A histidine on a loop of the target, an N-acetylmuramoyl-L-alanine amidase, lay against all three complementarity-determining regions (CDRs) of the starting nanobody. All structures and binding effects described here were predicted by computer, and none was measured.

Target sequence: MPSRRNLLKTIGAAGTAGLGAVAFSGTAAAKPTVHWQPADSSNYTAADRGAGLIDWVIIHTVQGSASSAANWFQDPDADVSAHYIVAEDGYKYQSVSDINIAWHAGDWDYNKYSVGIEHGGYVSGTYEEAQYEASAKLASWLCDQYGVPKQHPTSVPSDAANPANGGIIGHSQVPSSSHTDPGSNWDWDHYIDLVNSY

Starting nanobody: EVKLVESGGGLVQPGGSLRLSCAASGFPVGFNDMGWYRQTPGKQRDLVADITYDGNIKYGDSVKGRFTISRDNTKNTVYLQMNSLKPEDTAVYYCARITTGGGPEKVYWGQGTQVTVSS

Structure prediction before any mutation:
Amino acid sequence: MPSRRNLLKTIGAAGTAGLGAVAFSGTAAAKPTVHWQPADSSNYTAADRGAGLIDWVIIHTVQGSASSAANWFQDPDADVSAHYIVAEDGYKYQSVSDINIAWHAGDWDYNKYSVGIEHGGYVSGTYEEAQYEASAKLASWLCDQYGVPKQHPTSVPSDAANPANGGIIGHSQVPSSSHTDPGSNWDWDHYIDLVNSY
Amino acid sequence: EVKLVESGGGLVQPGGSLRLSCAASGFPVGFNDMGWYRQTPGKQRDLVADITYDGNIKYGDSVKGRFTISRDNTKNTVYLQMNSLKPEDTAVYYCARITTGGGPEKVYWGQGTQVTVSS
Repeated sequence: MPSRRNLLKTIGAAGTAGLGAVAFSGTAAAKPTVHWQPADSSNYTAADRGAGLIDWVIIHTVQGSASSAANWFQDPDADVSAHYIVAEDGYKYQSVSDINIAWHAGDWDYNKYSVGIEHGGYVSGTYEEAQYEASAKLASWLCDQYGVPKQHPTSVPSDAANPANGGIIGHSQVPSSSHTDPGSNWDWDHYIDLVNSY
Repeated sequence: EVKLVESGGGLVQPGGSLRLSCAASGFPVGFNDMGWYRQTPGKQRDLVADITYDGNIKYGDSVKGRFTISRDNTKNTVYLQMNSLKPEDTAVYYCARITTGGGPEKVYWGQGTQVTVSS
């Protein structure tokens, strides 16, 4: 019941008796629906990450279908994974729990401090509006959940651990990356506007 | 099991051409970074060409403009077209799968195919 929830939100007040309810941002949106299809455990590093350890959301492109990527991450020979995969129609898979380190960025420090989102399709193609909307809703939730700034910085530090420079970046922006995704067909202004709208 | 089998090597005269093939099994080439390397006796393996799964291509300086890497994901095969061959291109050529997720780095090698450029 709402009254029990309000009573449990009591905030600790220094120097006074009779503490009031803790004021949280209790209106955070629910996590968008995902289909859990777990990656093989040999394709990620088990960890216990919280809000202070996730500074980046990294945007990837599958170069194939979303379901093909979800299945590939289950193969113990893959040696790669991402946390989420968003299909062209907006259907979402989750392959790795947010607390674990997926192997997606090609850079260990960026893996440690990020959540990776794959997108079905090809860098040479167009990204669908349903895909942008589903991905942005998920990214907005991740940013709220883990304290990631809802911005697309054009420069990134070599040290991924500095949260003052966090945000949403493309795989091509990761230091030492030889990959080009999400490529020039990804509309960053549109995506960031969507992320900020949810 | 990951396997890479190279073919297409042989003896060719200077100025000639060869096409190498790398048949892959146990993984889809379209989801992986792939490459060609070469080695002469007593030297390290040198990058010849690589292609990322999203299509970014890099060539070694000595082969740029003469060699072309490509792949056919439906045949799960990577190719190296070698034109204007020179005696210094003589080497064993290896196909490679490079895991680049940023976990433990691994390179999977084929057994190699000999290319000899000689008059």

With each chain numbered sequentially rather than by an antibody scheme, that histidine was His179. The binder's CDR2 ran along its loop, CDR1 covered target Trp72, and CDR3 reached target Asp79 and Trp103.

The first design changed glycine 102 to glutamine in CDR3, where the glycine had only grazed target Gly106, Asp107, Trp108 and Asn111. Predicted binding improved, and this became the running best. Gln102 hydrogen-bonded to target Asp79 and replaced binder Pro104 against target Trp103, suggesting that a long polar side chain reached partners that glycine could not.

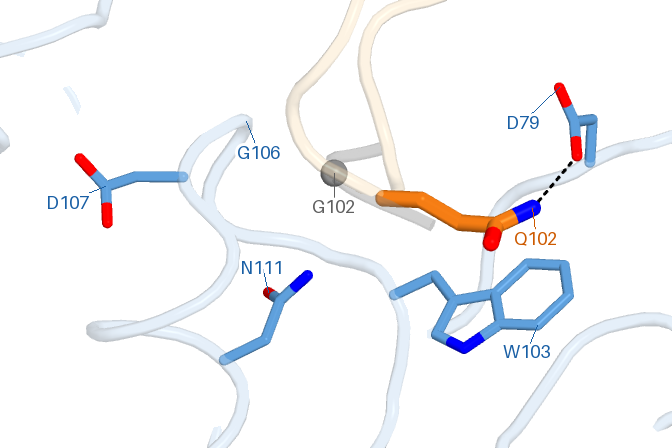
Glycine 102 (gray) to glutamine (orange), with target residues including Asp79 and Trp103 in blue. Here and below, any dashes link polar atoms that lie close in one sampled model; the description keeps to bonds found in a majority of the models.

In CDR2, threonine 52 to tyrosine enlarged a residue resting on target His179. The design ranked worse. Tyr52 touched target Ser178 and His179, but binder Asp54 lost its packing against target Val123, His179 and Thr180, so the ring probably displaced its neighbor.

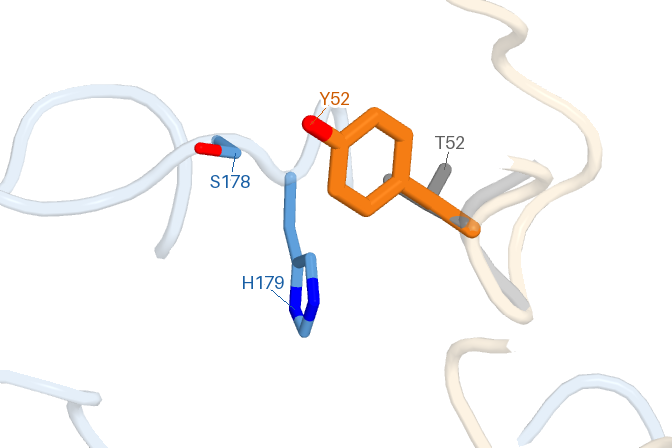
Threonine 52 to tyrosine, beside target Ser178 and His179.

The next design combined threonine 52 to isoleucine, aspartate 54 to glycine and threonine 99 to serine. Thr52 had touched target His179, Asp54 had hydrogen-bonded to target Thr180 and the Asp181 backbone, and Thr99 in CDR3 had bonded to target Asp79. The predicted effect was strongly negative. No reliable complex emerged, and the loss could not be assigned to one mutation.

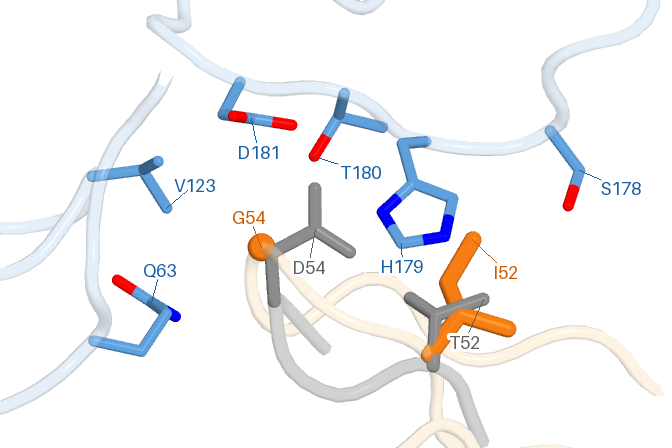
Aspartate 54 to glycine and threonine 52 to isoleucine, near target His179, Thr180 and Asp181.

Aspartate 54 to phenylalanine and threonine 99 to isoleucine altered the same partners of target Thr180 and Asp79. This pair ranked far worse and left the nanobody's placement uncertain, perhaps because neither hydrophobic side chain could supply the old hydrogen bonds.

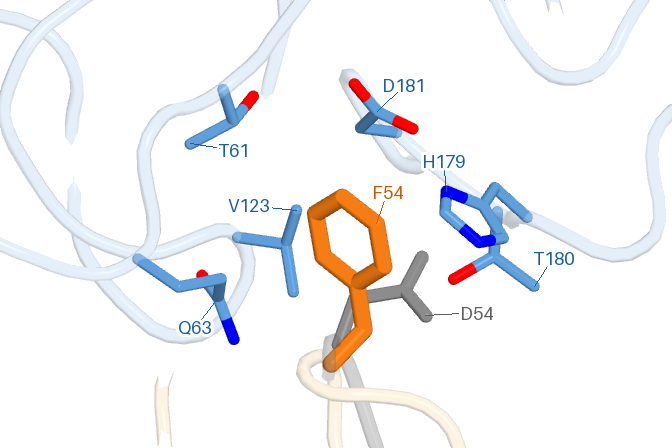
Aspartate 54 to phenylalanine, near target Gln63, Thr180 and Asp181.

Glycine 101 to lysine changed a CDR3 residue whose backbone had hydrogen-bonded to target Gly106 and Asn111. The mutation was computed to be highly unfavorable, with no dependable binding geometry. In this version of the loop, glycine's flexibility may have been needed to make those bonds.

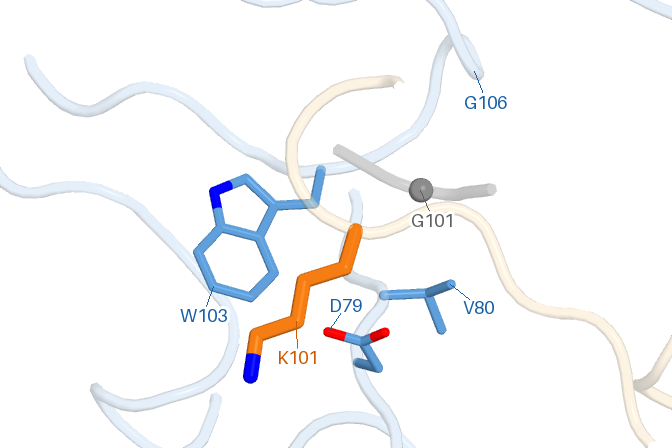
Glycine 101 to lysine, overlaid on the earlier pose near target Asp79, Trp103 and Gly106.

Glycine 30 to threonine, at a CDR1 position that skimmed target Gln63, accompanied aspartate 54 to tyrosine beside target Thr180. Predicted binding was reduced. Thr30 found no lasting partner, while Tyr54 bonded to target Asp181 but gave up the bonds to Thr180 and the loop backbone, probably a poor exchange.

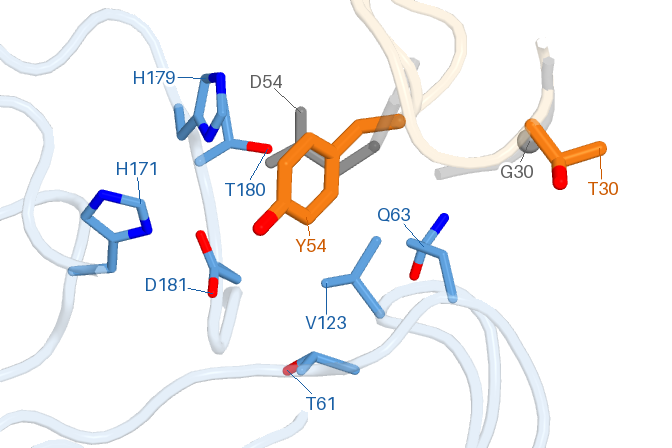
Aspartate 54 to tyrosine and glycine 30 to threonine, with target Gln63, His179 and Asp181.

Another design joined glycine 30 to leucine, phenylalanine 31 to leucine and aspartate 54 to glutamate. Besides the contacts just described for positions 30 and 54, this involved the packing of Phe31 against target Val62, Ser68, Ala69 and Trp72. It ranked far worse and gave no trustworthy complex. Either losing the aromatic ring or lengthening the acid could have contributed, as could the bulk at position 30.

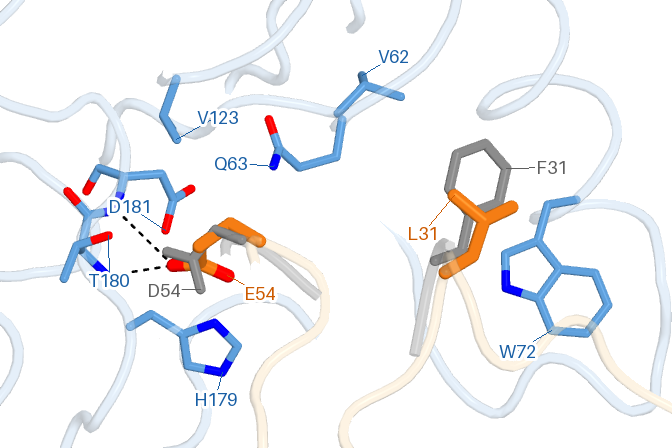
Aspartate 54 to glutamate and phenylalanine 31 to leucine, with target Val62, Trp72 and Thr180.

Tyrosine 53 to asparagine in CDR2 came with glutamate 105 to arginine in CDR3. The tyrosine had leaned on target Gln63 and His179, whereas the glutamate had no stable contact. The predicted effect was positive, and both mutations joined the running best. Asn53 hydrogen-bonded to target His179, although binder Gln102 lost its bond to target Asp79. The small amide may have suited the histidine, but Arg105, despite lacking a partner, might also have complemented this acidic site from a distance.

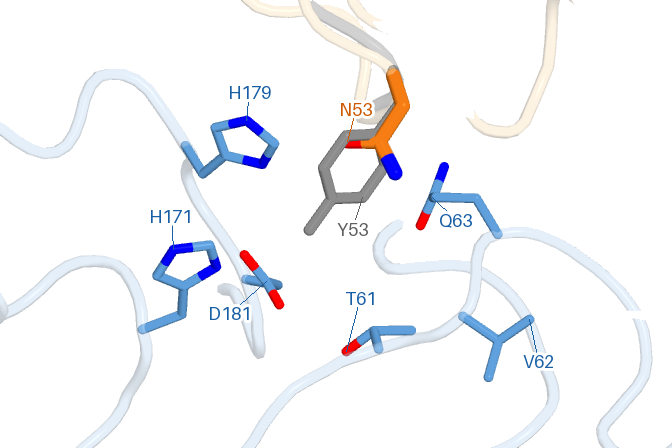
Tyrosine 53 to asparagine, near target Gln63 and His179.

Asparagine 53 to tyrosine was then combined with threonine 100 to phenylalanine and glycine 101 to lysine. Asn53 had bonded to target His179 and Gly101 to target Gly106 and Asn111, while Thr100 had brushed target Gly106 and Asp107. Predicted binding was greatly reduced. Yet Tyr53 bonded to target His171 and Asp181, Phe100 met target Gly106, and Lys101 lay against target Asp79 and Trp103. These contacts did not explain so large a loss.

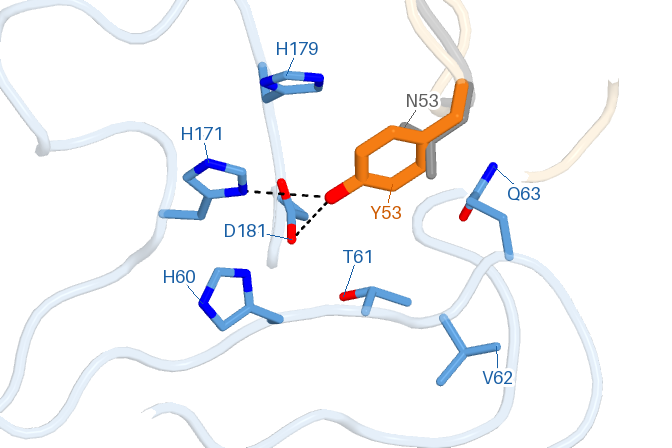
Asparagine 53 to tyrosine, among target His171, His179 and Asp181.

Isoleucine 57 to alanine, threonine 100 to arginine and glutamine 102 to glycine followed. Ile57 in CDR2 had no regular partner, Thr100 had only glancing ones, and Gln102 had rested on target Trp103. The combination was computed to be unfavorable. None of the new residues made a firm contact, and the missing glutamine was a plausible cause, given its earlier benefit.

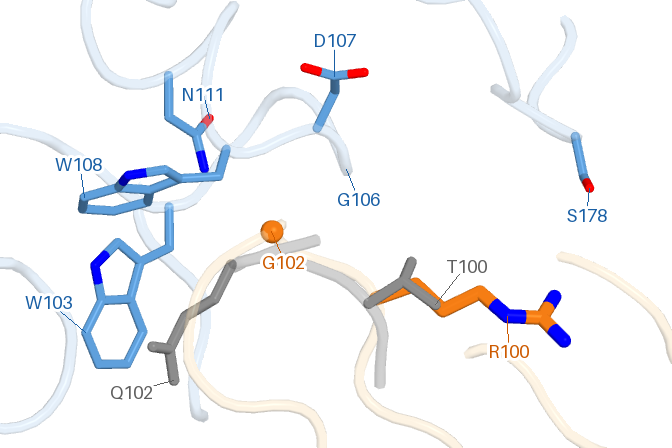
Glutamine 102 to glycine and threonine 100 to arginine, near target Trp103, Gly106 and Ser178.

Phenylalanine 31 to tyrosine and glutamine 102 to isoleucine changed the residues lying on target Trp72 and Trp103, respectively. The design ranked far worse. Both tryptophan contacts survived, but Tyr31 no longer packed against target Val62 and Ala69, suggesting that this nonpolar patch accommodated a hydroxyl poorly. The isoleucine's share remained unknown.

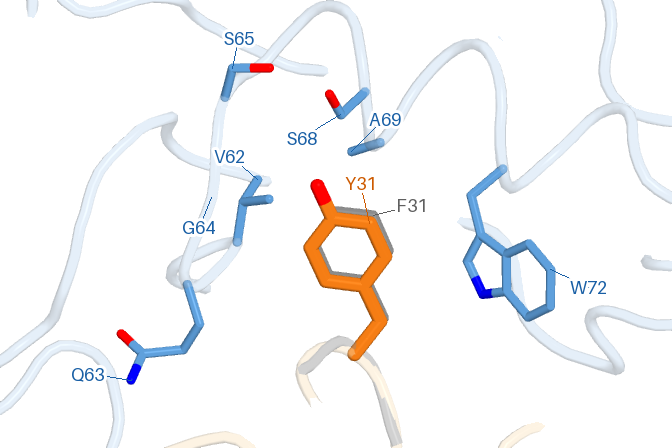
Phenylalanine 31 to tyrosine, with target Val62, Ser68, Ala69 and Trp72.

Threonine 100 to phenylalanine and glycine 101 to lysine, both beside target Gly106, returned with proline 104 to valine, at a position that had lost its contact. This design ranked better and became the running best. Phe100 packed against target Gly106, Lys101 against target Asp79 and Trp103, and binder Tyr108 gained packing on Asp79. Val104 had no persistent contact, but removing proline may have let the loop accommodate the larger residues. The earlier design with Phe100 and Lys101 also differed in having Tyr53, so valine's role was not isolated.

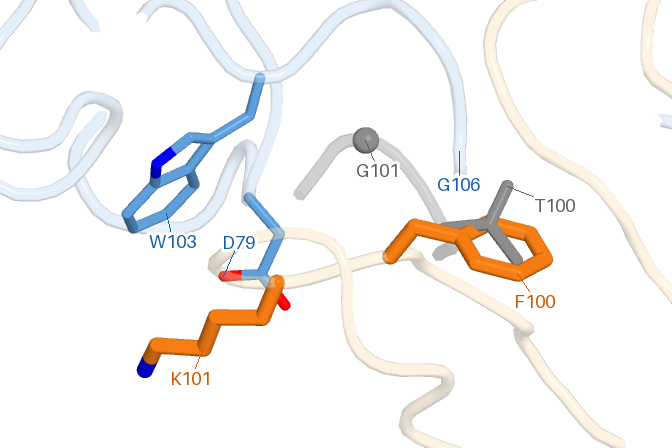
Glycine 101 to lysine and threonine 100 to phenylalanine near target Asp79, Trp103 and Gly106, with the old binder overlaid on the new pose.

Within CDR3, phenylalanine 100 to isoleucine, glutamine 102 to histidine and tyrosine 108 to tryptophan replaced partners of target Gly106, Trp103 and Asp79, respectively. The predicted effect was sharply negative. Ile100 kept its contact, His102 added a bond to target Thr45, and Lys101 formed a salt bridge with target Asp79. The new tryptophan, however, scarcely reached Asp79, and losing the tyrosine's hydrogen bond may have outweighed those gains.

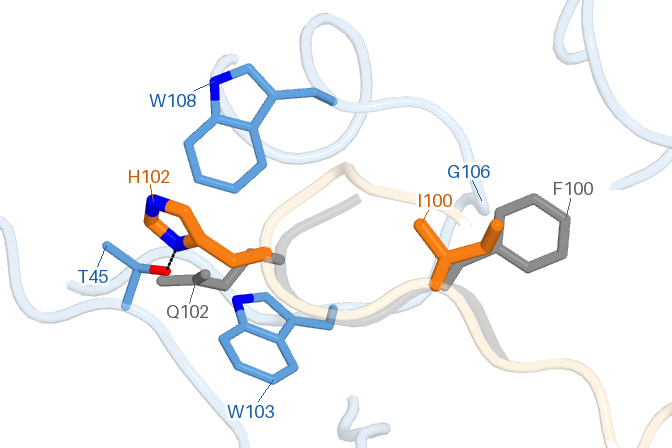
Glutamine 102 to histidine and phenylalanine 100 to isoleucine, near target Thr45, Trp103 and Gly106.

Lysine 101 to glycine removed the side chain lying across target Asp79 and Trp103. Predicted binding was reduced. Glycine hardly met either residue, and binder Tyr108 lost its hold on Asp79. Lysine thus appeared useful in the remodeled loop, although it had been unfavorable among its earlier neighbors.

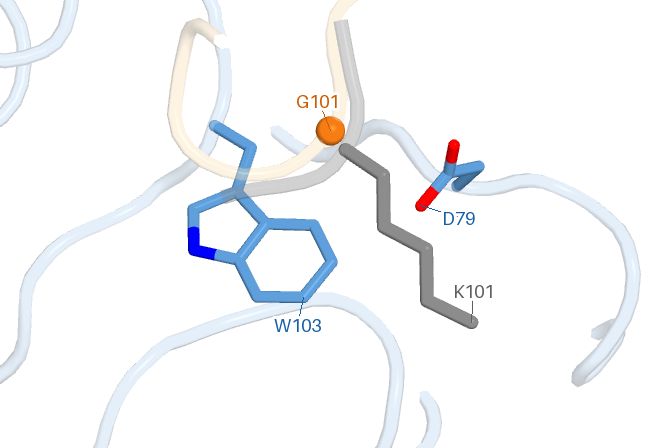
Lysine 101 to glycine, beside target Asp79 and Trp103.

Phenylalanine 31 to arginine and tyrosine 108 to aspartate put charges where rings had met target Trp72 and Asp79. The pair was computed to be very unfavorable, and the nanobody could not be placed with confidence. A charge in the nonpolar patch and repulsion between aspartates were both plausible causes.

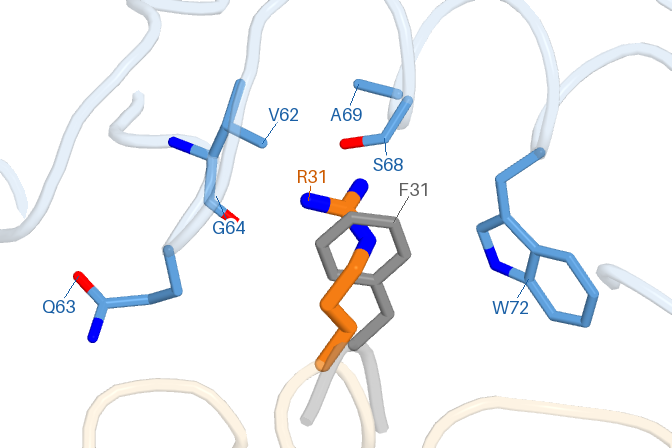
Phenylalanine 31 to arginine, overlaid on the earlier pose near target Val62, Ala69 and Trp72.

The best design overall carried Asn53, Phe100, Lys101, Gln102, Val104 and Arg105. It ranked far better than the start, with a confidently predicted interface.

Final nanobody: EVKLVESGGGLVQPGGSLRLSCAASGFPVGFNDMGWYRQTPGKQRDLVADITNDGNIKYGDSVKGRFTISRDNTKNTVYLQMNSLKPEDTAVYYCARITFKQGVRKVYWGQGTQVTVSS

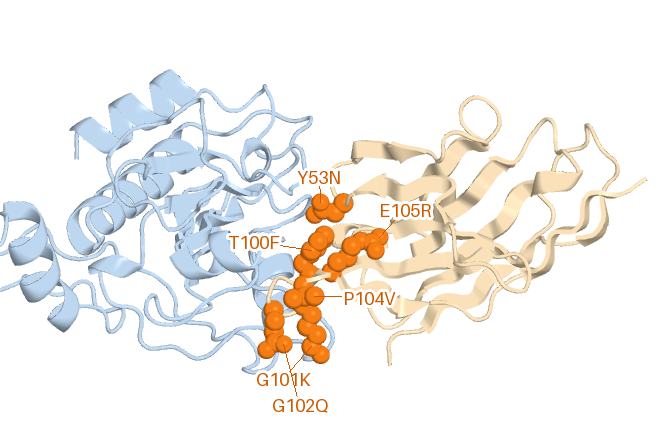
The final complex, with the target pale blue, the binder pale orange and the mutated side chains as orange spheres.

Taken together, the predictions favored a binder with phenylalanine at 31 against the nonpolar patch around target Trp72, and compact polar residues (Thr52, Asn53 and Asp54) along the target's His179 loop. In CDR3 they favored hydrogen bonds from Thr99 and Tyr108 to target Asp79, and long side chains, Gln102 and Lys101, against target Trp103. The lysine helped only in the company of Asn53, Phe100 and Val104. They disfavored a bulky ring at 52 and every design that replaced Phe31, Asp54, Thr99 or Tyr108, although none of those four was mutated alone.